The starting design is a nanobody, a small single-domain antibody fragment that recognizes its partner mainly through three loops, CDR1, CDR2 and CDR3. Its target is a DIX domain-containing protein from a chordate; DIX domains are best known for assembling head to tail in Wnt signalling. The structures, the contacts and the binding effects described here were all computed, and none was measured.

The target sequence is: MITELPHSQSSPTVSSACTKVLYFTDRSLTPFMVNIPKRLGEVTLKDFKAAIDREGNHRYHFKALDPEFGTVKEEVFHDDDAIPGWEGKIVAWVEEDHGEN

The starting nanobody sequence is: QVQLQESGGGLVQPGGSLRLSCAASGRIRGENLMSWFRQAPGKEREFVAVALDSGGGTFYADSVQGRFTVSRDDAKNTVYLQMNSLKPEDTAVYYCAIYIILSRRSSETYWGQGTQVTVSS

Modelled complex:
């Protein structure tokens, strides 16, 4: 359990801002979409996990824009880490983690 | 409840262009995304492109990035796939799909019947 800087009681101000999430899984042909009621940049891996609500261990890759290499997939491991995205959107790949449990 | 009808497939020479359309009929309530998939003979169906509603953007498979453009007309509930610089490996049945968010934990997915695209070699 990692302690972040405390959000003041004014920090949880309700916002209309949302982040749209497009994600692909290894079990379905179609992608899925969910909305997370936080601004891009404030969305953490913990928030993402809660939004997709999938059981078991997974690996999570996200589309990231690299100014030198273009579009890359960035793996995120820690629940408190922010998720990369752009223009209020996150693109993710969610894969079952069969070997490292 | 939602029906999808693809059109615009056909035979085209390498380097040519085609524009596919997919009209959704029925009741579409909620945020949604409209996607294109394709299935070549002997292969699994694969993702091609997706358009999110309300100007939410687009996303493409690497194999078609820069050659294909997905767009949508939300007033007509129609998604388009402009396919340029076509190659023989683009030969496939192209399917439209819509994913509709009904609630936090409820969604629906509907598929069209497909339209054949053949790029002659």
């Amino acid at each position: 359990m990692i302690t972040e800087l405390p959000h003041s009681q004014s920090s949880p101000t309700v916002s209309s801002a949302c982040t749209k999430v497009l994600y692909f899984t290894d079990r379905s042909l179609t992608p899925f979409m969910v909305n997370i009621p936080k601004r891009l940049g404030e969305v953490t891996l913990k928030d993402f996990k809660a939004a997709i609500d999938r059981e078991g261990n997974h690996r999570y890759h996200f589309k990231a824009l690299d100014p030198e290499f273009g579009t890359v997939k960035e793996e995120v491991f820690h629940d408190d880490d922010a998720i990369p995205g752009w223009e209020g959107k996150i693109v993710a790949w969610v894969e079952e983690d069969h070997g490292e449990n | 409840q939602v029906q999808l009808q693809e059109s615009g497939g056909g035979l085209v020479q390498p380097g040519g262009s085609l524009r596919l359309s997919c009209a959704a009929s029925g009741r579409i309530r909620g945020e949604n995304l409209m996607s294109w998939f394709r299935q070549a003979p002997g292969k699994e169906r694969e993702f091609v492109a997706v358009a999110l509603d309300s100007g939410g953007g687009t996303f493409y498979a690497d194999s078609v990035q820069g050659r294909f453009t997905v767009s949508r007309d939300d007033a007509k509930n129609t998604v388009y796939l402009q396919m340029n610089s076509l190659k023989p490996e683009d030969t496939a049945v192209y399917y439209c799909a819509i994913y509709i968010i009904l609630s936090r934990r409820s969604s629906e997915t509907y598929w069209g019947q497909g339209t054949q695209v053949t790029v002659s070699s």

Residues in both chains are numbered sequentially from the first one shown, so the nanobody numbers do not follow an antibody numbering scheme. Modelling found no dependable placement for the starting design on the target, so none of its contacts can be described with confidence. Each trial below altered the working design, meaning the best-ranked version at that point, and was compared with it.

Trial 1 made the substitution Leu52Trp in CDR2. It was predicted to improve binding, and Trp52 entered the working design. Leu52 had no reliable contacts to compare, because the starting design had no reliable pose. Trp52 had a clear one, lying against the target's Lys20, Leu22, Met33 and Lys89. The likely benefit was the broad nonpolar surface that tryptophan offered to Leu22 and Met33.

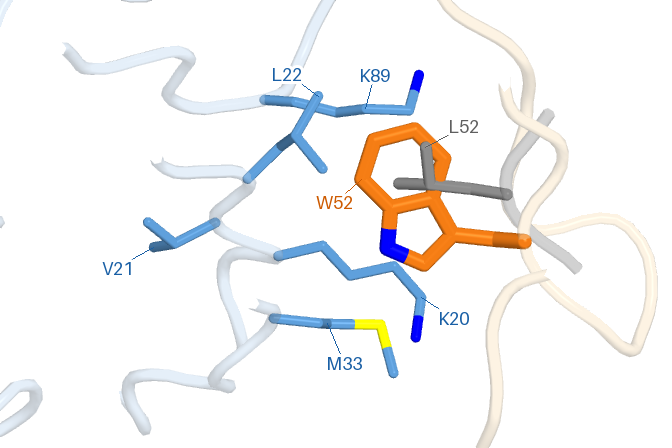
Close-up of Leu52Trp, with the old side chain in gray, the new one in orange and the target's Lys20, Val21, Leu22, Met33 and Lys89 in blue. These views use one predicted model apiece and draw its polar contacts as dashes; the text goes by what most predictions agree on, which may be fewer bonds.

Trial 2 made the substitution Thr58Glu, also in CDR2. The variant ranked about level with the working design, which stayed as it was. Thr58 had made no steady contact with the target, and Glu58 only grazed the target's Trp86. With so little touching before or after, the side chain probably had little influence here.

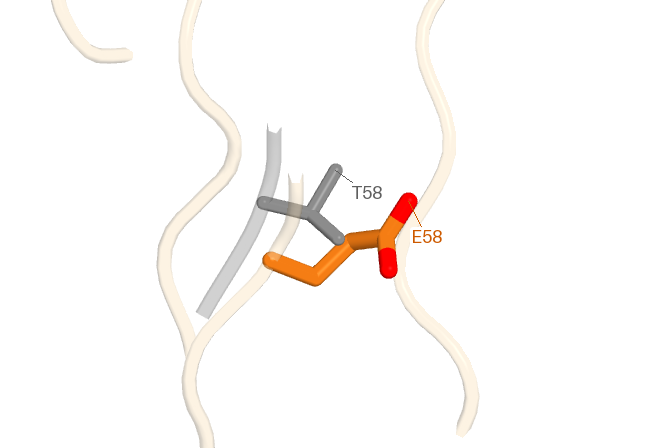
Close-up of Thr58Glu, with no target residue close enough to be drawn.

Trial 3 made the substitution Asn32Gly in CDR1. Predicted binding was essentially unchanged, and the working design kept Asn32. Both residues made only a slight contact with the target's Met33. Glycine has no side chain, so the asparagine side chain was probably contributing little.

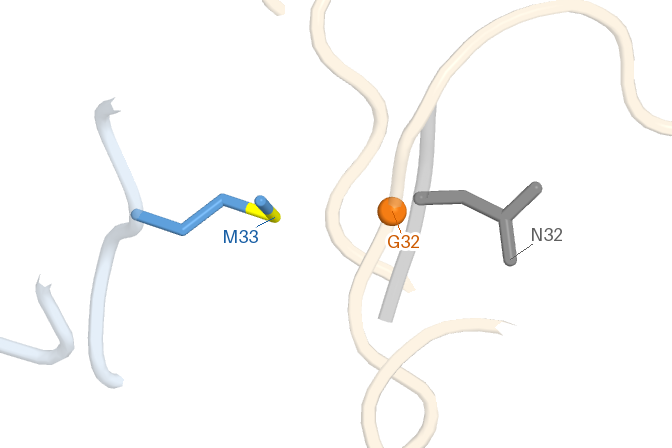
Close-up of Asn32Gly beside the target's Met33.

Trial 4 combined Asn32Leu + Ser35Leu in CDR1 with Thr58Arg in CDR2. The combination was predicted to bind worse and was set aside. Beforehand, Asn32 lightly touched the target's Met33, Ser35 lightly touched Pro31, and Thr58 had no steady partner. Afterward the model no longer gave a trustworthy placement, so there were no new contacts to read. Those weak earlier contacts do not explain the loss, and the trial cannot say which substitution caused it.

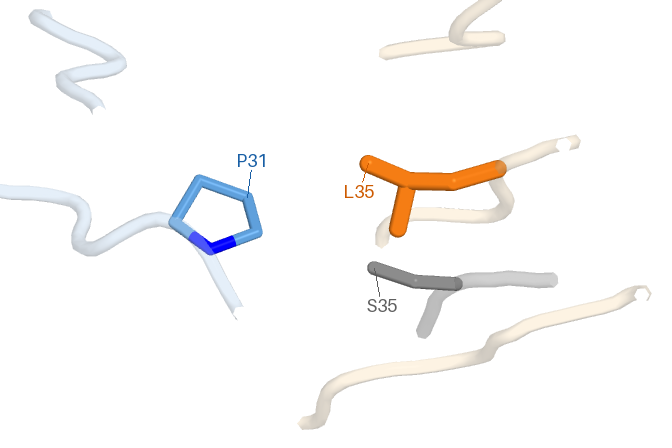
Close-up of Ser35Leu beside the target's Pro31.

Trial 5 combined Trp52Gln + Phe59Leu in CDR2 with Thr109Lys in CDR3. A large predicted loss of binding followed, and the working design was retained. Trp52 had covered the target's Lys20, Leu22, Met33 and Lys89, while Phe59 had rested against Leu22, Phe24, Lys63 and Val91; Thr109 had only brushed Thr30. The variant had no reliable pose. Giving up two large aromatic side chains at once probably hurt, though the three changes cannot be separated.

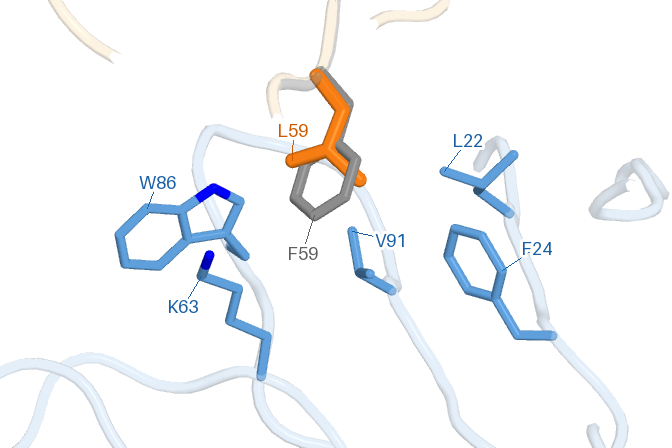
Close-up of Phe59Leu, with the variant laid onto the earlier design's pose, near the target's Leu22, Phe24, Lys63, Trp86 and Val91.

Trial 6 combined Ser35His in CDR1 with Gly57Pro + Phe59Leu in CDR2. It ranked far worse, and none of the three was kept. Phe59 had again been the substantial contact, against the target's Leu22, Phe24, Lys63 and Val91, whereas Ser35 and Gly57 had only slight contacts with Pro31 and Lys89. The pose was lost once more. The smaller, non-aromatic leucine may have filled the Phe59 site poorly, but the other two changes could also be to blame.

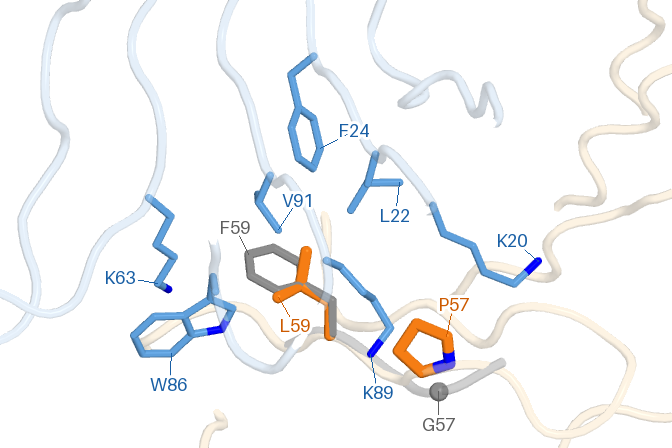
Close-up of Phe59Leu and Gly57Pro, with the variant laid onto the earlier design's pose, near the target's Lys20, Leu22, Phe24, Lys63, Trp86, Lys89 and Val91.

Trial 7 made the substitution Tyr99Ile in CDR3. It was predicted to bind better, and Ile99 joined the working design. Tyr99 had lain against the target's Phe32 and Met33; Ile99 sat instead against Thr30 and Pro31. Elsewhere in CDR3, Arg104 now rested on the target's Val34 and formed a salt bridge with its Asp53, and the Arg105 side chain hydrogen-bonded to the backbone of that same Asp53. In exchange, Glu31 lost a hydrogen bond to the target's Asn35, Leu33 lost its contact with Met33, and Phe37 lost its contact with Pro31. The smaller isoleucine may have let CDR3 settle into this new arrangement.

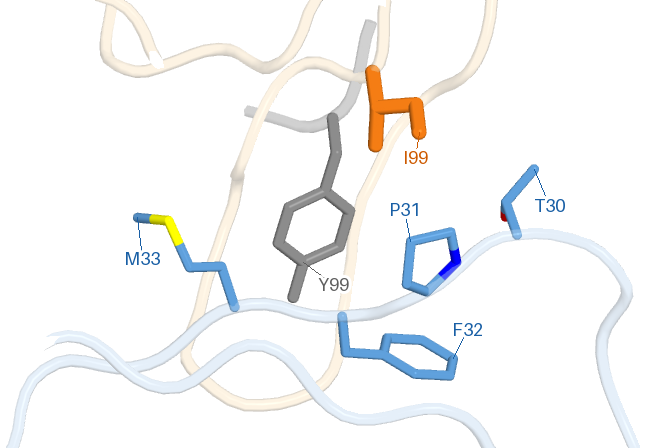
Close-up of Tyr99Ile beside the target's Thr30, Pro31, Phe32 and Met33.

Trial 8 made the substitution Arg105Gly in CDR3. The variant was predicted to bind worse, so Arg105 remained. The arginine's hydrogen bond to the backbone of the target's Asp53 disappeared, and Gly105 made only slight contact with Phe32 and Val34. Arg104 also lost its salt bridge with the target's Asp53 and its contact with Val34, while Leu33 regained Met33. The lost polar links probably outweighed that one recovered contact.

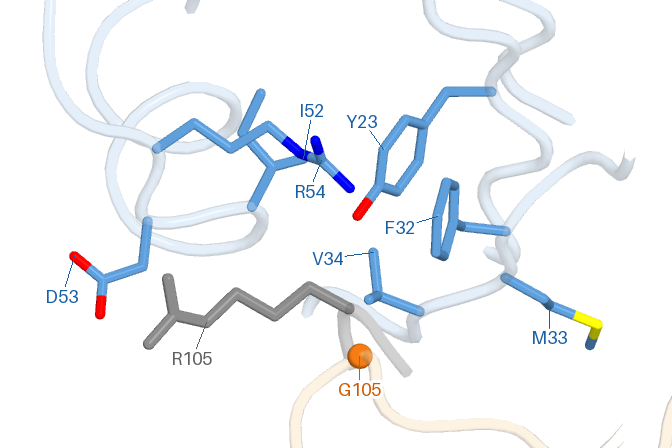
Close-up of Arg105Gly near the target's Tyr23, Phe32, Met33, Val34, Ile52, Asp53 and Arg54.

Trial 9 combined Glu31Val in CDR1, Gly57Tyr in CDR2 and Ser107Met in CDR3. Predicted binding fell sharply, and the working design did not change. Glu31 had formed a salt bridge with the target's Lys20 and also rested against Met33; Gly57 and Ser107 had only minor contacts, with Lys89 and Phe32. No reliable pose remained. Valine has no charge to pair with Lys20, which is a plausible part of the loss, but the trial does not isolate it.

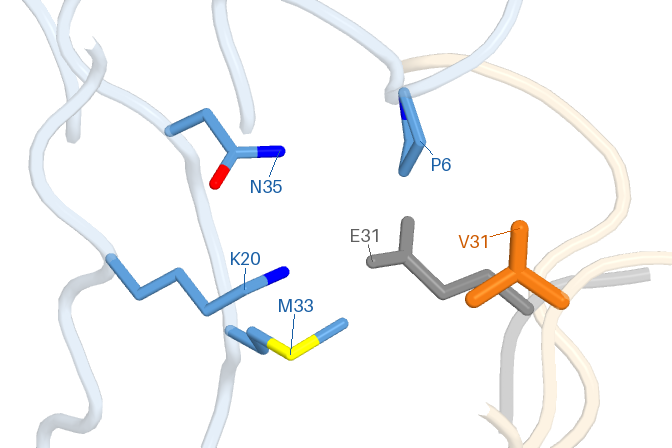
Close-up of Glu31Val near the target's Pro6, Lys20, Met33 and Asn35.

Trial 10 made the substitution Ile99Leu in CDR3. This variant ranked worse, and Ile99 was retained. Isoleucine had fitted closely against the target's Thr30 and Pro31, whereas leucine touched the same two residues only lightly, and Arg104 lost its contact with Val34. The two side chains are equally large and similarly nonpolar, so the difference probably lay in their shape.

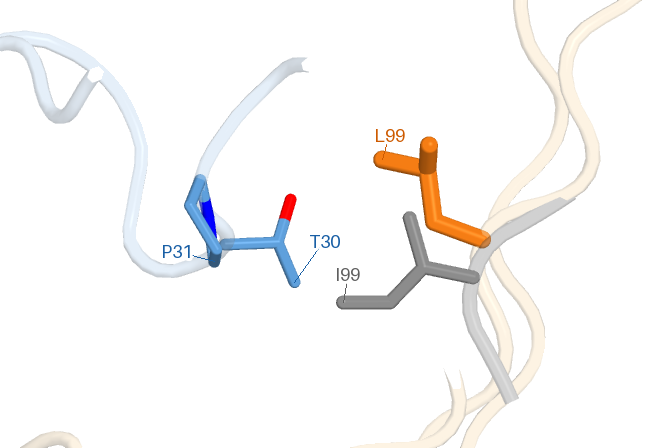
Close-up of Ile99Leu beside the target's Thr30 and Pro31.

Trial 11 made the substitution Ser107Phe in CDR3. It was predicted to impair binding, and Ser107 stayed. The new side chain did gain a contact: Phe107 lay against the target's Phe32, which Ser107 had only grazed. At the same time Arg104 lost both its contact with Val34 and its salt bridge with the target's Asp53. The bulk of phenylalanine may have disturbed the loop enough to cost more than the added contact returned.

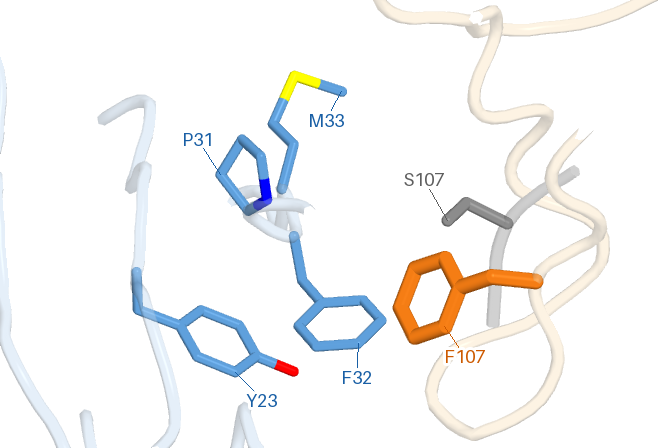
Close-up of Ser107Phe near the target's Tyr23, Pro31, Phe32 and Met33.

Trial 12 made the substitution Phe59Tyr in CDR2. The prediction showed no meaningful change, and Phe59 was left in place. In the working design Phe59 lay against the target's Leu22, Phe24, Lys63, Trp86, Val91 and Trp93. Tyr59 kept all of these except Trp93 and added a hydrogen bond to Lys63, while the backbone of Thr58 gained one to Lys89. Keeping the aromatic ring probably preserved most of what mattered at this site.

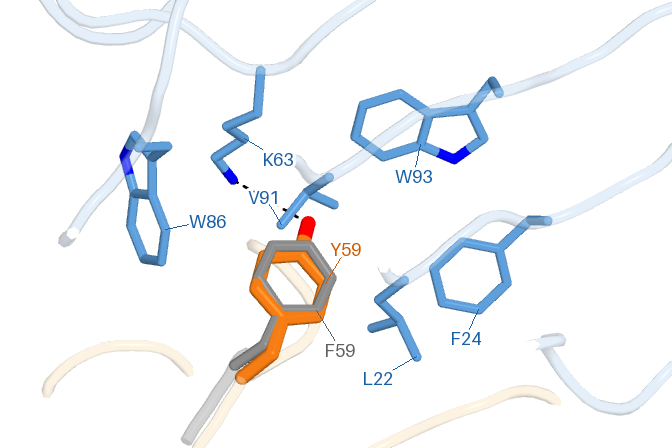
Close-up of Phe59Tyr near the target's Leu22, Phe24, Lys63, Trp86, Val91 and Trp93.

Trial 13 combined Arg105Ser + Ser107Gln, both in CDR3. The pair ranked better, and both changes entered the working design. Ser105 had no steady contact, so the hydrogen bond from Arg105 to the backbone of the target's Asp53 was gone, as were Arg104's salt bridge with that residue and its close contact with Val34. In return, the Gln107 side chain hydrogen-bonded to the backbone of Pro31 and rested against Phe32. Glu31 hydrogen-bonded to Asn35, and Leu33 again met Met33. A longer polar side chain at 107 may have compensated for the lost arginine contacts, although the two substitutions were not tested apart.

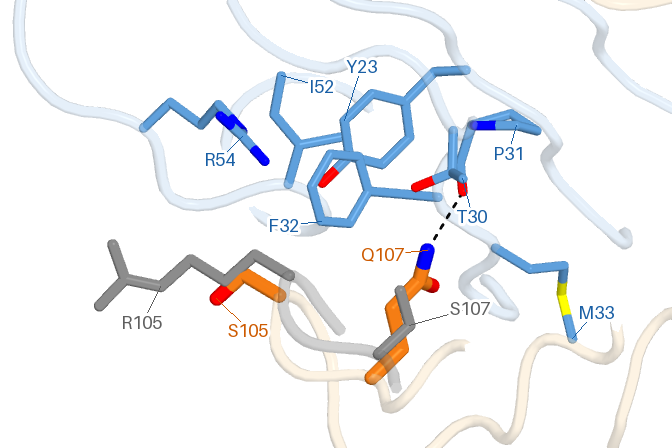
Close-up of Ser107Gln and Arg105Ser near the target's Tyr23, Thr30, Pro31, Phe32, Met33, Ile52 and Arg54.

Trial 14 made the substitution Arg104Pro in CDR3. A predicted gain resulted, and Pro104 was adopted. By this stage Arg104 only skimmed the target's Val34. Pro104 rested firmly against Val34, and its backbone hydrogen-bonded to Tyr23. Nearby, the Gln107 side chain gained hydrogen bonds to both the backbone and the side chain of Thr30, and Thr109 came to lie against Thr30. Nonpolar proline was probably a better match for Val34 than charged arginine.

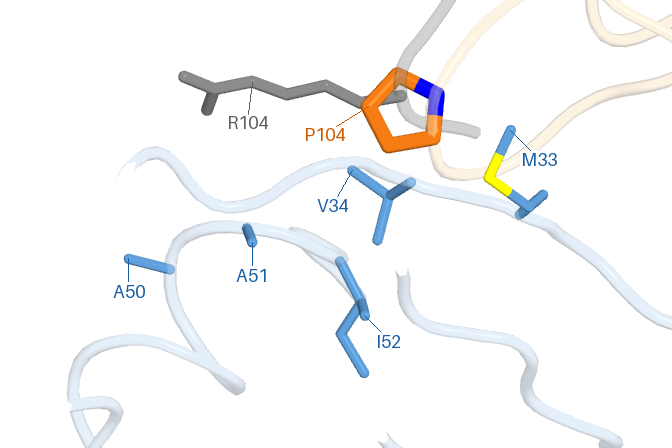
Close-up of Arg104Pro near the target's Met33, Val34, Ala50, Ala51 and Ile52.

Trial 15 made the substitution Ser106Gly in CDR3. Binding was predicted to be worse, and the working design kept Ser106. The serine's own contact, a light one with the target's Phe32, vanished. More was lost around it: Pro104 gave up its backbone hydrogen bond to Tyr23 and its contact with Val34, and Gln107 lost its hydrogen bond to the backbone of Thr30. Glycine makes a chain more flexible, which may have loosened this part of the loop.

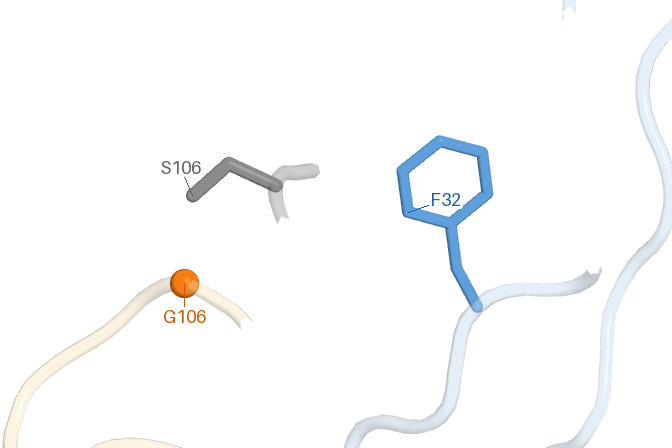
Close-up of Ser106Gly beside the target's Phe32.

Trial 16 combined Ser103Leu + Thr109Lys, both in CDR3. The pair was predicted to bind far worse, and neither was adopted. Ser103 had lightly touched the target's Met33; Leu103 had no steady contact. Lys109 stayed against Thr30 and even added a hydrogen bond to it, Phe37 gained Pro31, and Gln107 gained a hydrogen bond to the backbone of Met33. Against this, Pro104 lost both Tyr23 and Val34, and Gln107 lost the backbone of Thr30. The added bulk or charge may have shifted the loop, but those contact changes do not fully account for so large a drop.

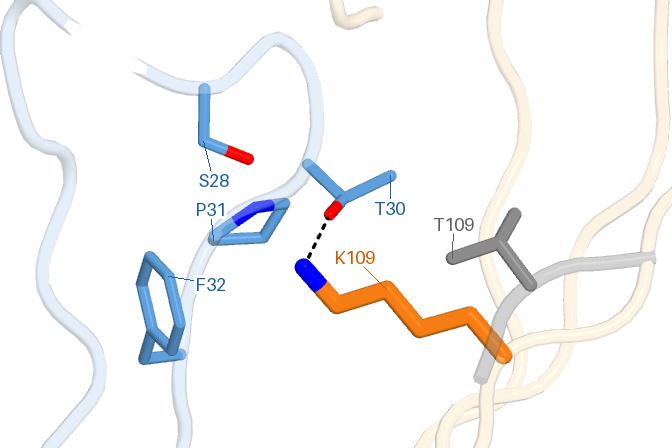
Close-up of Thr109Lys near the target's Ser28, Thr30, Pro31 and Phe32.

Trial 17 combined Arg29Tyr in CDR1 with Trp52Ile + Gly57Ser in CDR2. The combination was predicted to improve binding, and all three changes were taken up. Residue 29 had no steady contact before or after. Trp52 had covered the target's Lys20, Leu22, Met33 and Lys89, while Ile52 kept only Lys89, which Ser57 also touched lightly. The notable gain was a salt bridge between the binder's Asp53 and the target's Lys20. That pairing of opposite charges may have helped offset the smaller contact at 52, but the separate effects are unknown.

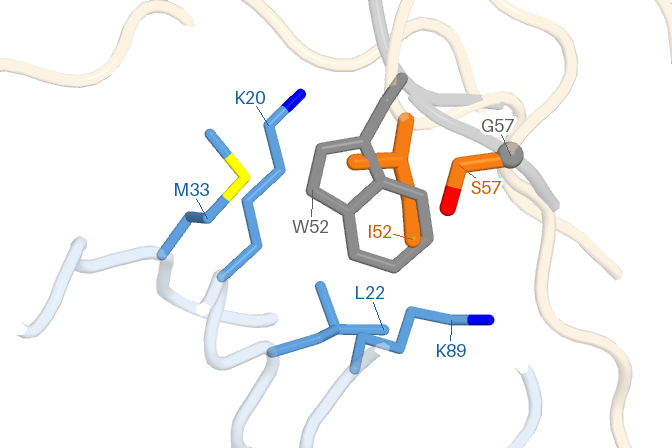
Close-up of Trp52Ile and Gly57Ser near the target's Lys20, Leu22, Met33 and Lys89.

Trial 18 combined Ile52Lys + Thr58Arg in CDR2 with Ser103Ala in CDR3. It ranked far worse, and the working design was left alone. Lys52 moved from the target's Lys89 to Met33, Arg58 kept the backbone hydrogen bond to Lys89 that Thr58 had made, and Ala103 lost a slight contact with Met33. Phe47 gained Leu22 and Pro31, and Val50 gained Leu22. However, Glu31 lost Met33, the binder's Asp53 lost its salt bridge with Lys20, and Phe59 lost Phe24. Adding positive charge close to the target's lysines was probably unfavorable, though no single change can be held responsible.

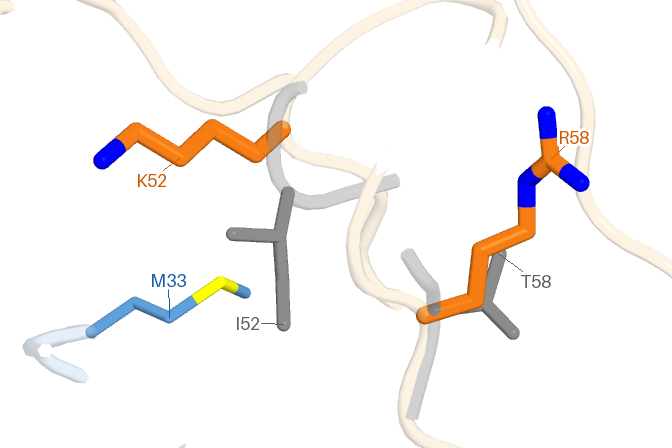
Close-up of Ile52Lys and Thr58Arg, with the old binder laid onto the new pose, near the target's Met33.

Trial 19 combined Ile52Arg in CDR2 with Ile99Leu + Thr109Gly in CDR3. Predicted binding dropped by a large margin, and the working design stood. Ile52 had rested against the target's Lys89, Ile99 against Thr30 and Pro31, and Thr109 against Thr30. The variant had no dependable pose. Arginine would again have brought positive charge toward lysines, and Ile99Leu had ranked worse when tested alone, but the share of each change remains unresolved.

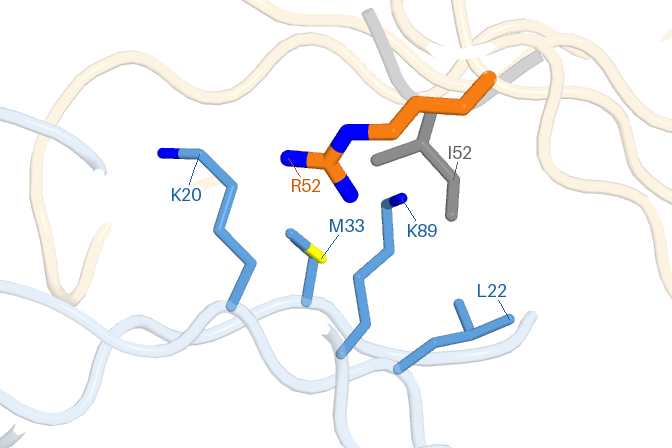
Close-up of Ile52Arg near the target's Lys20, Leu22, Met33 and Lys89.

The best design overall was therefore the one reached in trial 17. Relative to the start it carries Arg29Tyr + Leu52Ile + Gly57Ser + Tyr99Ile + Arg104Pro + Arg105Ser + Ser107Gln, and it was predicted to bind far better, with a confidently modelled interface.

The final nanobody sequence is: QVQLQESGGGLVQPGGSLRLSCAASGRIYGENLMSWFRQAPGKEREFVAVAIDSGGSTFYADSVQGRFTVSRDDAKNTVYLQMNSLKPEDTAVYYCAIIIILSPSSQETYWGQGTQVTVSS

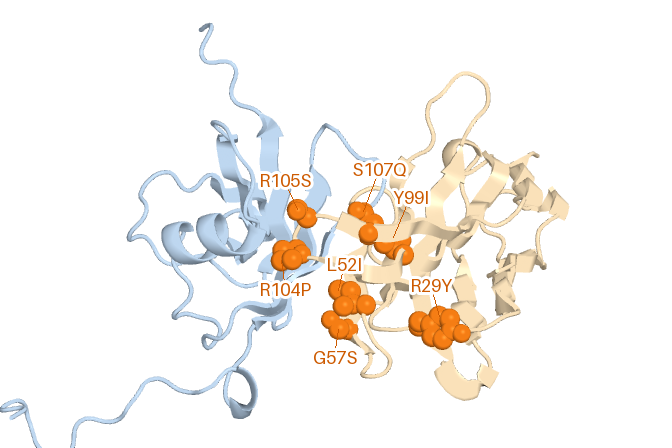
The whole final complex, with the target in pale blue, the binder in pale orange and the side chains that differ from the start shown as orange spheres.

What this target wants, according to the predictions, is a binder that combines nonpolar contacts with a few well-placed polar ones. In CDR2, position 59 covers the largest nonpolar patch, touching the target's Leu22, Phe24, Val91 and Trp93 as well as Trp86 and Lys63. An aromatic residue is favored there: phenylalanine and tyrosine ranked alike, while leucine appeared only in combinations that did far worse. Position 52 favors a nonpolar side chain. Tryptophan helped on its own and isoleucine was part of a later gain, whereas glutamine, lysine and arginine each appeared in a combination that failed badly.

In CDR3, isoleucine is favored at 99, against Thr30 and Pro31; both tyrosine and leucine ranked below it in single substitutions. Proline is favored over arginine at 104, beside Val34 and Tyr23. Glutamine looks suitable at 107, where it can hydrogen-bond to Thr30 and Pro31, though its gain came together with Arg105Ser. Phenylalanine at 107 was worse on its own. Ser106 is best kept, since glycine there was unfavorable. Thr109 also seems worth keeping, with the caution that its lysine and glycine replacements were tested only alongside other changes.

Acidic residues suit the neighborhood of the target's Lys20: Glu31 paired with it in an earlier working design, and the binder's Asp53 does so in the final one. Extra positive charge near Lys20 and Lys89 is best avoided, although that evidence comes only from combined substitutions. Positions 32 and 58 offer more freedom, since Asn32Gly and Thr58Glu each changed little, at least in the early design where they were tried.